Side-chain swaps in a minibinder against a nucleotidyl transferase domain

A tyrosine sits beside a phenylalanine on a helix of the target, a polymerase nucleotidyl transferase domain-containing protein from Pseudomonadota. Around this aromatic pair, the site takes in a strand, nearby loops and several acidic side chains.

Target sequence: MRPSEALEKHREDARAIIARYPLENPRIFGSTARQEDTEQSDLDILVRLTGDLTYFDLARLERELGTLIGVKVDVRTEGEFSGAMLDRISRDFVSL

Starting minibinder, 90 residues: SELQAEFAMYVEAMKDIIARIGSLVKNRDFKRPGNLKDIIRRLKQFKSIFQDFVEKLKENGALTKDIEKEAKKQIRRINKVISKGEKVLQ

Backbone model:
């Protein structure tokens, strides 16, 4: 199942999982956001940190989302991107 | 054991973060120096948590030679990324 199809079924539950972390403004980017995803595509999510989050917490979040949605989930934070890269991916953003 | 399975999870998380952040540091893919400082702080915190867990394995008699070897490898790798990040901040 493509990430775009799987996400439609699980959007509210995915939001609920993310809400347990000090994160805000989850947005889809990449192939899923452009409706170009395949069954091998990752689900790419961008978030803004609002508090302290360890990299173990991030890995746990990715696993929780992956288990819920049934696809590989990659969660990125805004601090990991240059301004130019954020501008490029923002053209495709779809709110989670 | 449950502790050893948890160790495997920590190692996979560490591998993923080392690769992601190593690439970010190499390509200078961050918005400003303050973001890099925060990333380095989080890497150091991650390393500290990992080292604490390795000590927990030792205290519980679960620290095998193979686990100790893997732990030292990951510590060496994360230290390399931290050092590279600190050089970029100069």
């Amino acid at each position: 199942m493509r990430p775009s199809e799987a996400l439609e079924k699980h959007r509210e539950d995915a939001r609920a999982i993310i809400a347990r972390y000090p994160l805000e403004n989850p947005r889809i980017f990449g192939s899923t956001a452009r409706q170009e995803d395949t069954e091998q595509s990752d689900l790419d999510i961008l978030v803004r940190l609002t508090g302290d989050l360890t990299y173990f917490d991030l890995a746990r979040l990715e696993r929780e989302l992956g288990t819920l949605i049934g696809v590989k989930v990659d969660v990125r934070t805004e601090g990991e991107f240059s301004g130019a890269m954020l501008d490029r991916i923002s053209r495709d953003f779809v709110s989670l | 054991s449950e502790l050893q399975a948890e160790f495997a999870m920590y190692v996979e998380a560490m591998k993923d973060i080392i690769a992601r952040i190593g690439s970010l540091v190499k390509n200078r893919d961050f918005k400003r120096p303050g973001n890099l400082k925060d990333i380095i702080r989080r890497l150091k915190q991650f390393k500290s948590i990992f080292q604490d867990f390795v000590e927990k394995l030792k205290e519980n008699g679960a620290l095998t030679k193979d686990i100790e070897k893997e732990a030292k490898k990951q510590i060496r790798r994360i230290n390399k990324v931290i050092s590279k990040g600190e050089k970029v901040l100069q």

All structures here were predicted, and every verdict on binding was computed from their interfaces, not measured. The binder met the target with two helices and the loop between them. Each design was made from the running best and compared with it, and every swap names a binder residue.

The first design made I49Y in helix 2, where isoleucine rested against target T54. It ranked lower than the start and could not be placed reliably on the target. The larger ring may not have fitted.

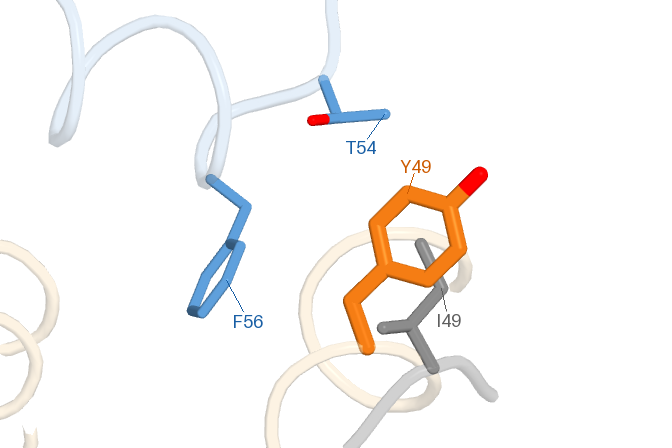
I49Y near target T54 and F56, with the old side chain gray, the new one orange and target residues blue. In every panel, a dashed line is a polar contact in that particular model; only those that persist from model to model count as bonds in the text.

N35Y and L43S changed helix 2 residues that touched target G79 and Y55, respectively. Predicted affinity was lower, and no dependable complex emerged. Either added bulk by the target loop or lost hydrophobic cover on Y55 could have been responsible.

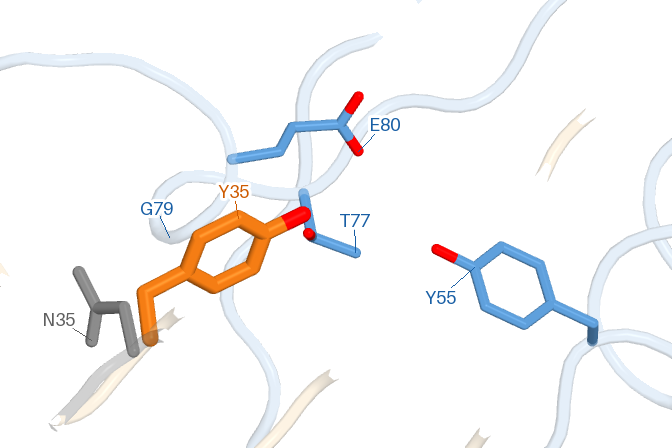
N35Y with target Y55, T77, G79 and E80.

F46Y added a hydroxyl to the helix 2 ring lying against target Y55 and F56. The predicted effect was negative, with the binder's placement uncertain. A polar group was perhaps costly to bury among those rings.

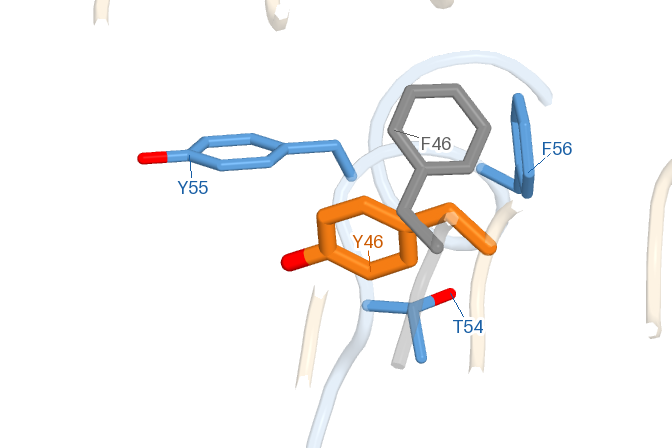
F46Y with target T54, Y55 and F56.

D52E lengthened an acid in binder helix 2 that had no consistent target contact. The ranking was about the same. Glutamate found no steady partner either, which probably explained the indifference, and it was not kept.

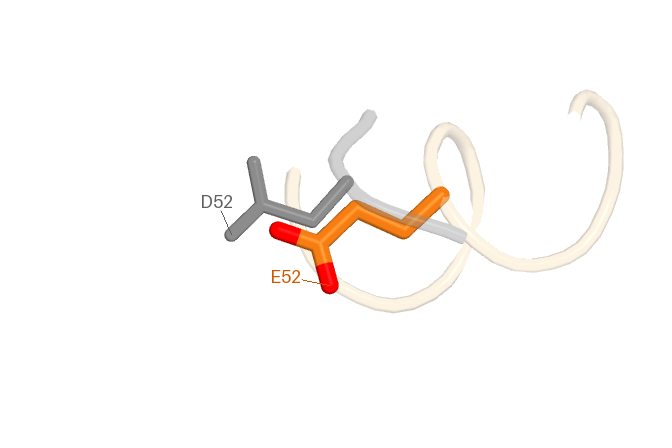
D52E, with no target residue near enough to draw.

R20K replaced a helix 1 arginine that formed salt bridges with target E62 and E80, hydrogen-bonded to the V75 backbone and lay against the similarly charged R76. Predicted affinity was essentially unchanged, so arginine stayed. Lysine paired with target E62 and D74 and kept the V75 bond, suggesting that either long, positive side chain could serve.

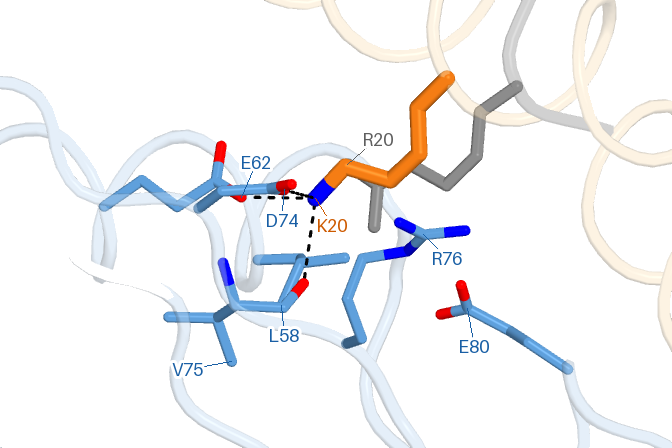
R20K with target E62, D74, V75, R76 and E80.

I17L altered a helix 1 contact with target Y55. The design ranked lower and gave no trustworthy arrangement. Since the two side chains are the same size, shape was the likelier cause.

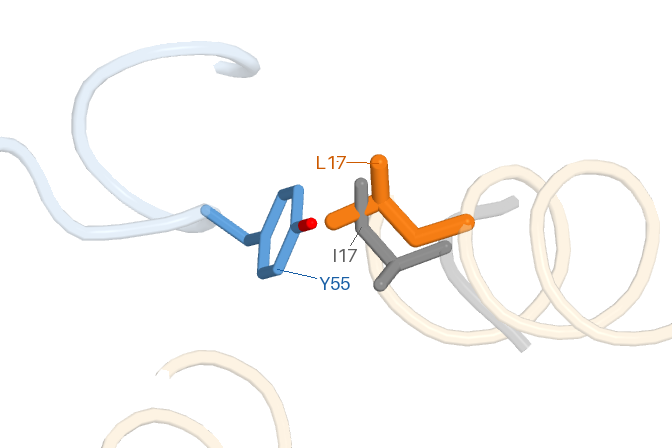
I17L with target Y55.

R42N shortened a helix 2 residue that paired with target D52, hydrogen-bonded to the L53 backbone and leaned on Y55. The swap was expected to hurt. The new contacts were uncertain, but asparagine presumably lacked the charge and reach to do all those jobs.

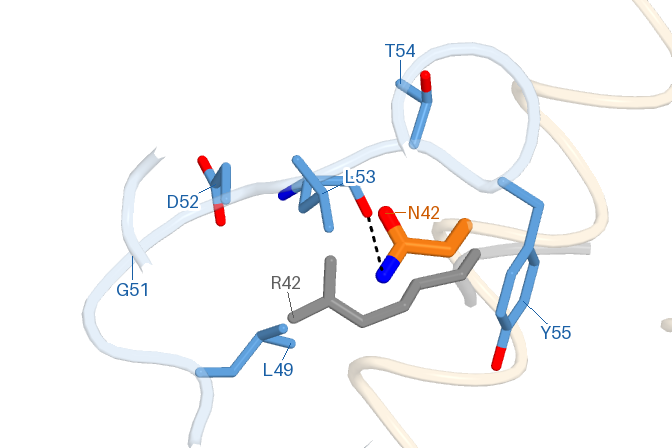
R42N with target D52, L53, T54 and Y55.

L24I changed a helix 1 residue resting on target E80. The modelled interface improved, and this became the running best. Isoleucine still touched E80, while binder D29 gained a backbone hydrogen bond with target F81 and binder R20 lost its E80 salt bridge. The different branching may have let the binder loop settle against the target.

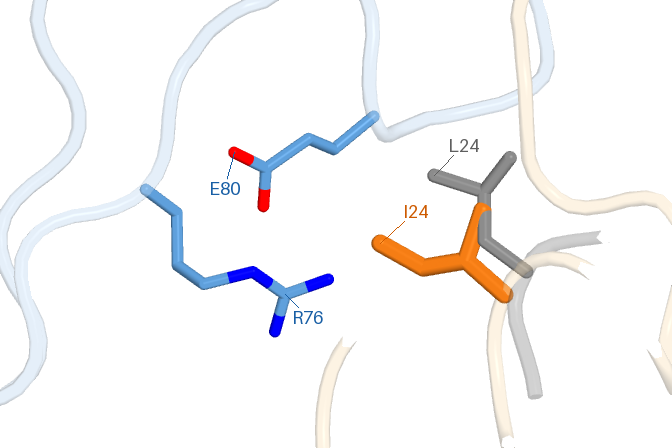
L24I with target R76 and E80.

I39W enlarged a helix 2 residue that only grazed target Y55 and E80. Predicted affinity was far lower, with no reliable binding geometry. Tryptophan's double ring was probably too big for the space.

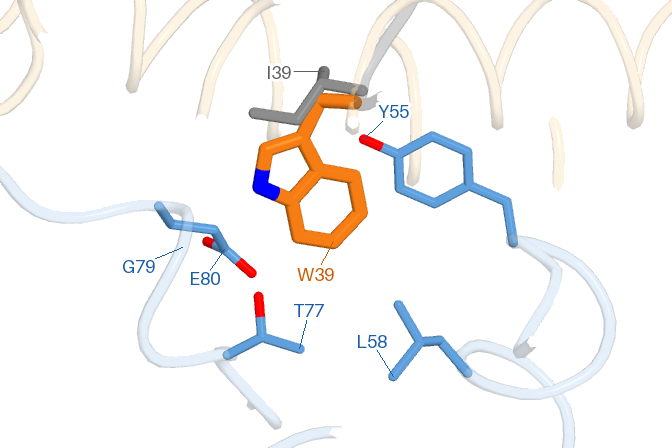
I39W with target Y55, L58, T77, G79 and E80.

Q45N trimmed a helix 2 side chain touching target T54. The predicted effect was neutral, and glutamine was retained. Asparagine only brushed T54, so that contact seemed to matter little.

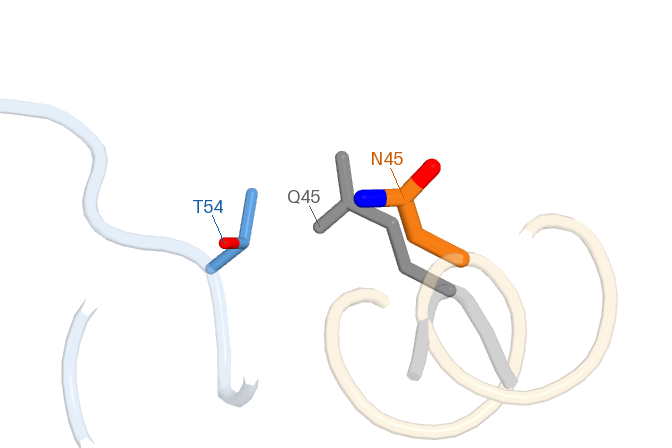
Q45N with target T54.

R20V replaced the arginine that now bridged target E62 and D74, bonded to the V75 backbone and touched R76. The design ranked far lower and had no convincing placement. Given that lysine was tolerated, the likely problem was losing both length and positive charge at an acidic patch.

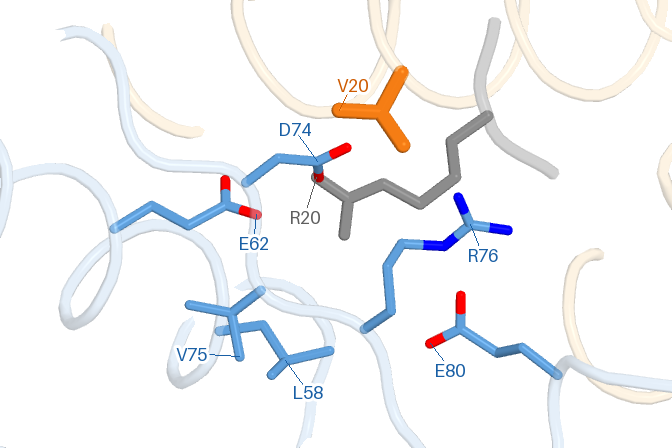
R20V with target E62, D74, V75, R76 and E80.

N35H and R42H came together, at residues touching target G79 in the first case and Y55 and the L53 backbone in the second. The predicted effect was strongly negative, and the complex was poorly defined. Losing arginine's reach would fit the R42N result, though neither histidine was tried alone.

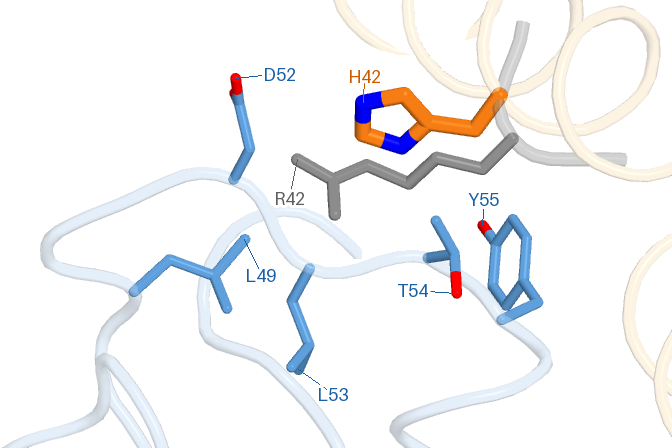
R42H with target D52, L53, T54 and Y55.

D16H replaced a helix 1 acid in faint contact with target K72. Predicted affinity was far higher, and the swap joined L24I in the running best. Histidine hydrogen-bonded to target E62. The gain plausibly came both from that bond and from removing a negative charge near the target's acids.

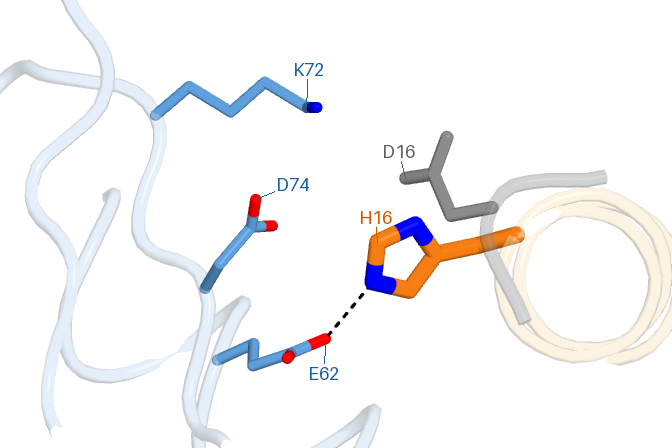
D16H with target E62, K72 and D74.

I24R and D29N changed the isoleucine on target E80 and a loop residue whose backbone bonded to target F81 and S82. The modelled interface deteriorated. Arginine touched E80 and F81 but sat near the positive target R76, while asparagine merely skimmed S82 and G83. Binder I39 gained contact with E80, but binder K31 lost its backbone bonds to target G79 and F81. Charge repulsion, a loosened loop or both may have been to blame.

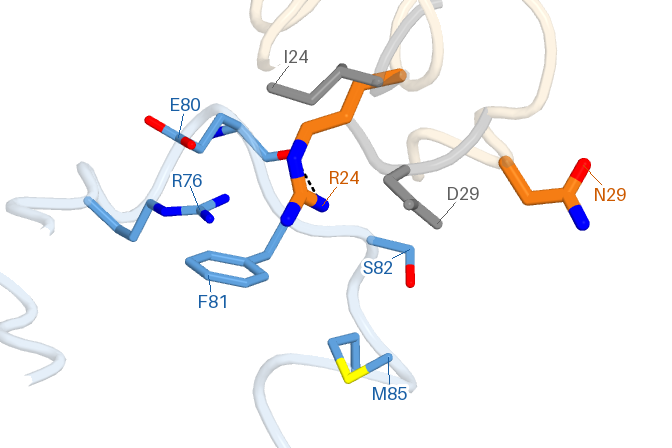
I24R and D29N with target R76, E80, F81, S82 and M85.

Y10V and I17F altered helix 1 residues lying against target F56 and Y55, respectively. The design ranked higher, and both swaps were carried forward. Valine kept the F56 contact, and phenylalanine reached target L58 and A59 as well as Y55. The ring may have covered hydrophobic surface that leucine could not, although its effect was not separated from that of Y10V.

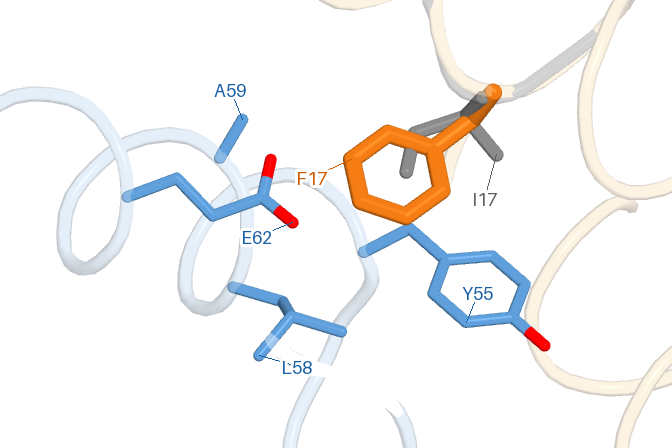
I17F with target Y55, L58, A59 and E62.

A13L and K31R changed a helix 1 alanine that grazed target A59 and a loop lysine with backbone bonds to target G79 and F81. The pair was expected to hurt badly. Arginine preserved those bonds and leucine sat against A59. Binder R20 regained target E80 and binder I49 reached target F56, but binder H16 lost its bond to target E62. Leucine's bulk might have shifted helix 1, but neither swap was isolated.

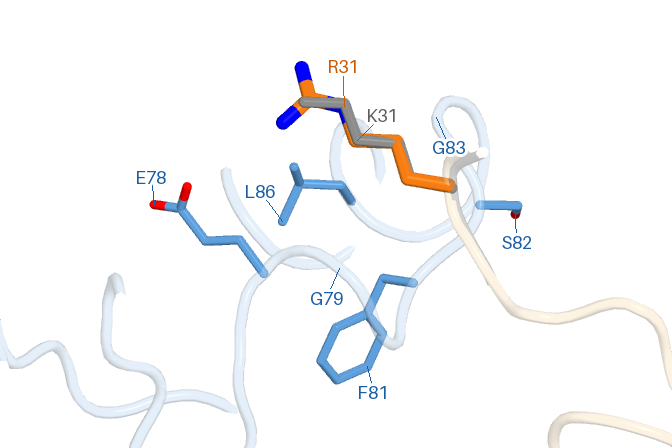
K31R with target G79, F81, S82 and G83.

M9E and I21L changed helix 1 residues that lightly touched target R63 and rested on target Y55, respectively. Predicted affinity was much lower. Both contacts persisted, glutamate formed no salt bridge, and binder K31 lost some packing against target G79. These small differences did not explain so large a drop.

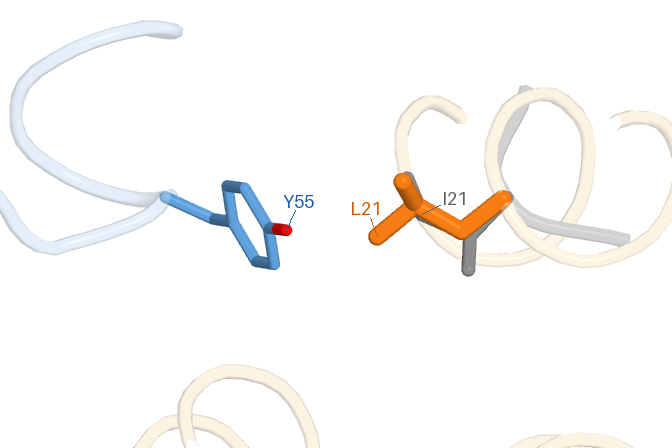
I21L with target Y55.

V10K and I39H replaced the valine on target F56 and the isoleucine that skimmed target Y55, G79 and E80. The predicted effect was positive, and both were kept. Lysine still touched F56, and histidine lay against G79 and E80, hydrogen-bonding to the G79 backbone. Binder A13 and M14 gained contact with F56, and binder R20 bridged to E80 again, although binder D29 lost its bond to target S82 and binder K31 lost its hold on G79. Histidine, smaller and more polar than tryptophan, may have suited this loop edge, but the credit belonged to the pair.

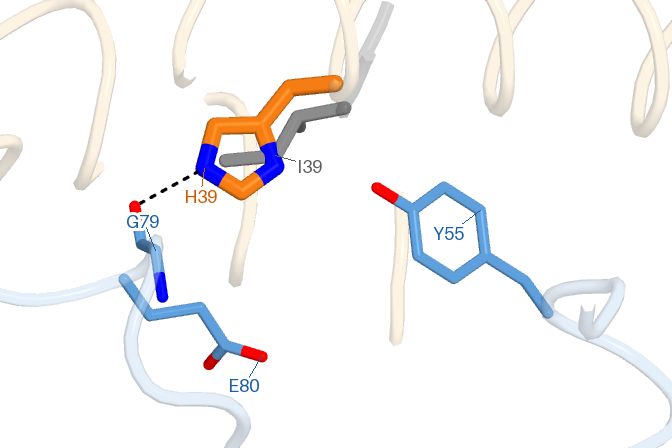
I39H with target Y55, G79 and E80.

That design was the best overall and ranked far higher than the start. Its net swaps were Y10K, D16H, I17F, L24I and I39H.

Final sequence: SELQAEFAMKVEAMKHFIARIGSIVKNRDFKRPGNLKDHIRRLKQFKSIFQDFVEKLKENGALTKDIEKEAKKQIRRINKVISKGEKVLQ

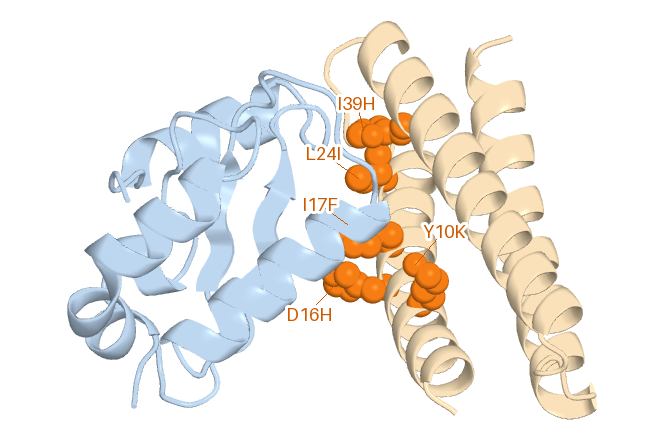
The final complex, with the target pale blue, the binder pale orange and side chains that differ from the start as orange spheres.

The predictions favored a close hydrophobic fit around the target's aromatic pair, with binder F17, I21, L43 and F46 on Y55, and binder A13, M14, F46, I49 and F50 around F56. Beside that core, they favored long, positive side chains facing the target's acids: arginine or lysine at binder position 20 for E62 and D74, and arginine at 42 for D52. Histidine at binder position 16, bonded to target E62, gave the clearest predicted gain from a single swap. Along the target loop from G79 to S82, the preferred design combined isoleucine at 24, histidine at 39 and backbone hydrogen bonds from 29 and 31.

Conservative swaps at binder positions 45 and 52 made little predicted difference. The predictions argued against short, neutral residues at 20 and 42, leucine at 17, tryptophan at 39 and tyrosine at 46 or 49. Less directly, since the evidence came from paired swaps, they also disfavored changes that disrupted the binder loop's backbone bonds or the bond from binder H16 to target E62.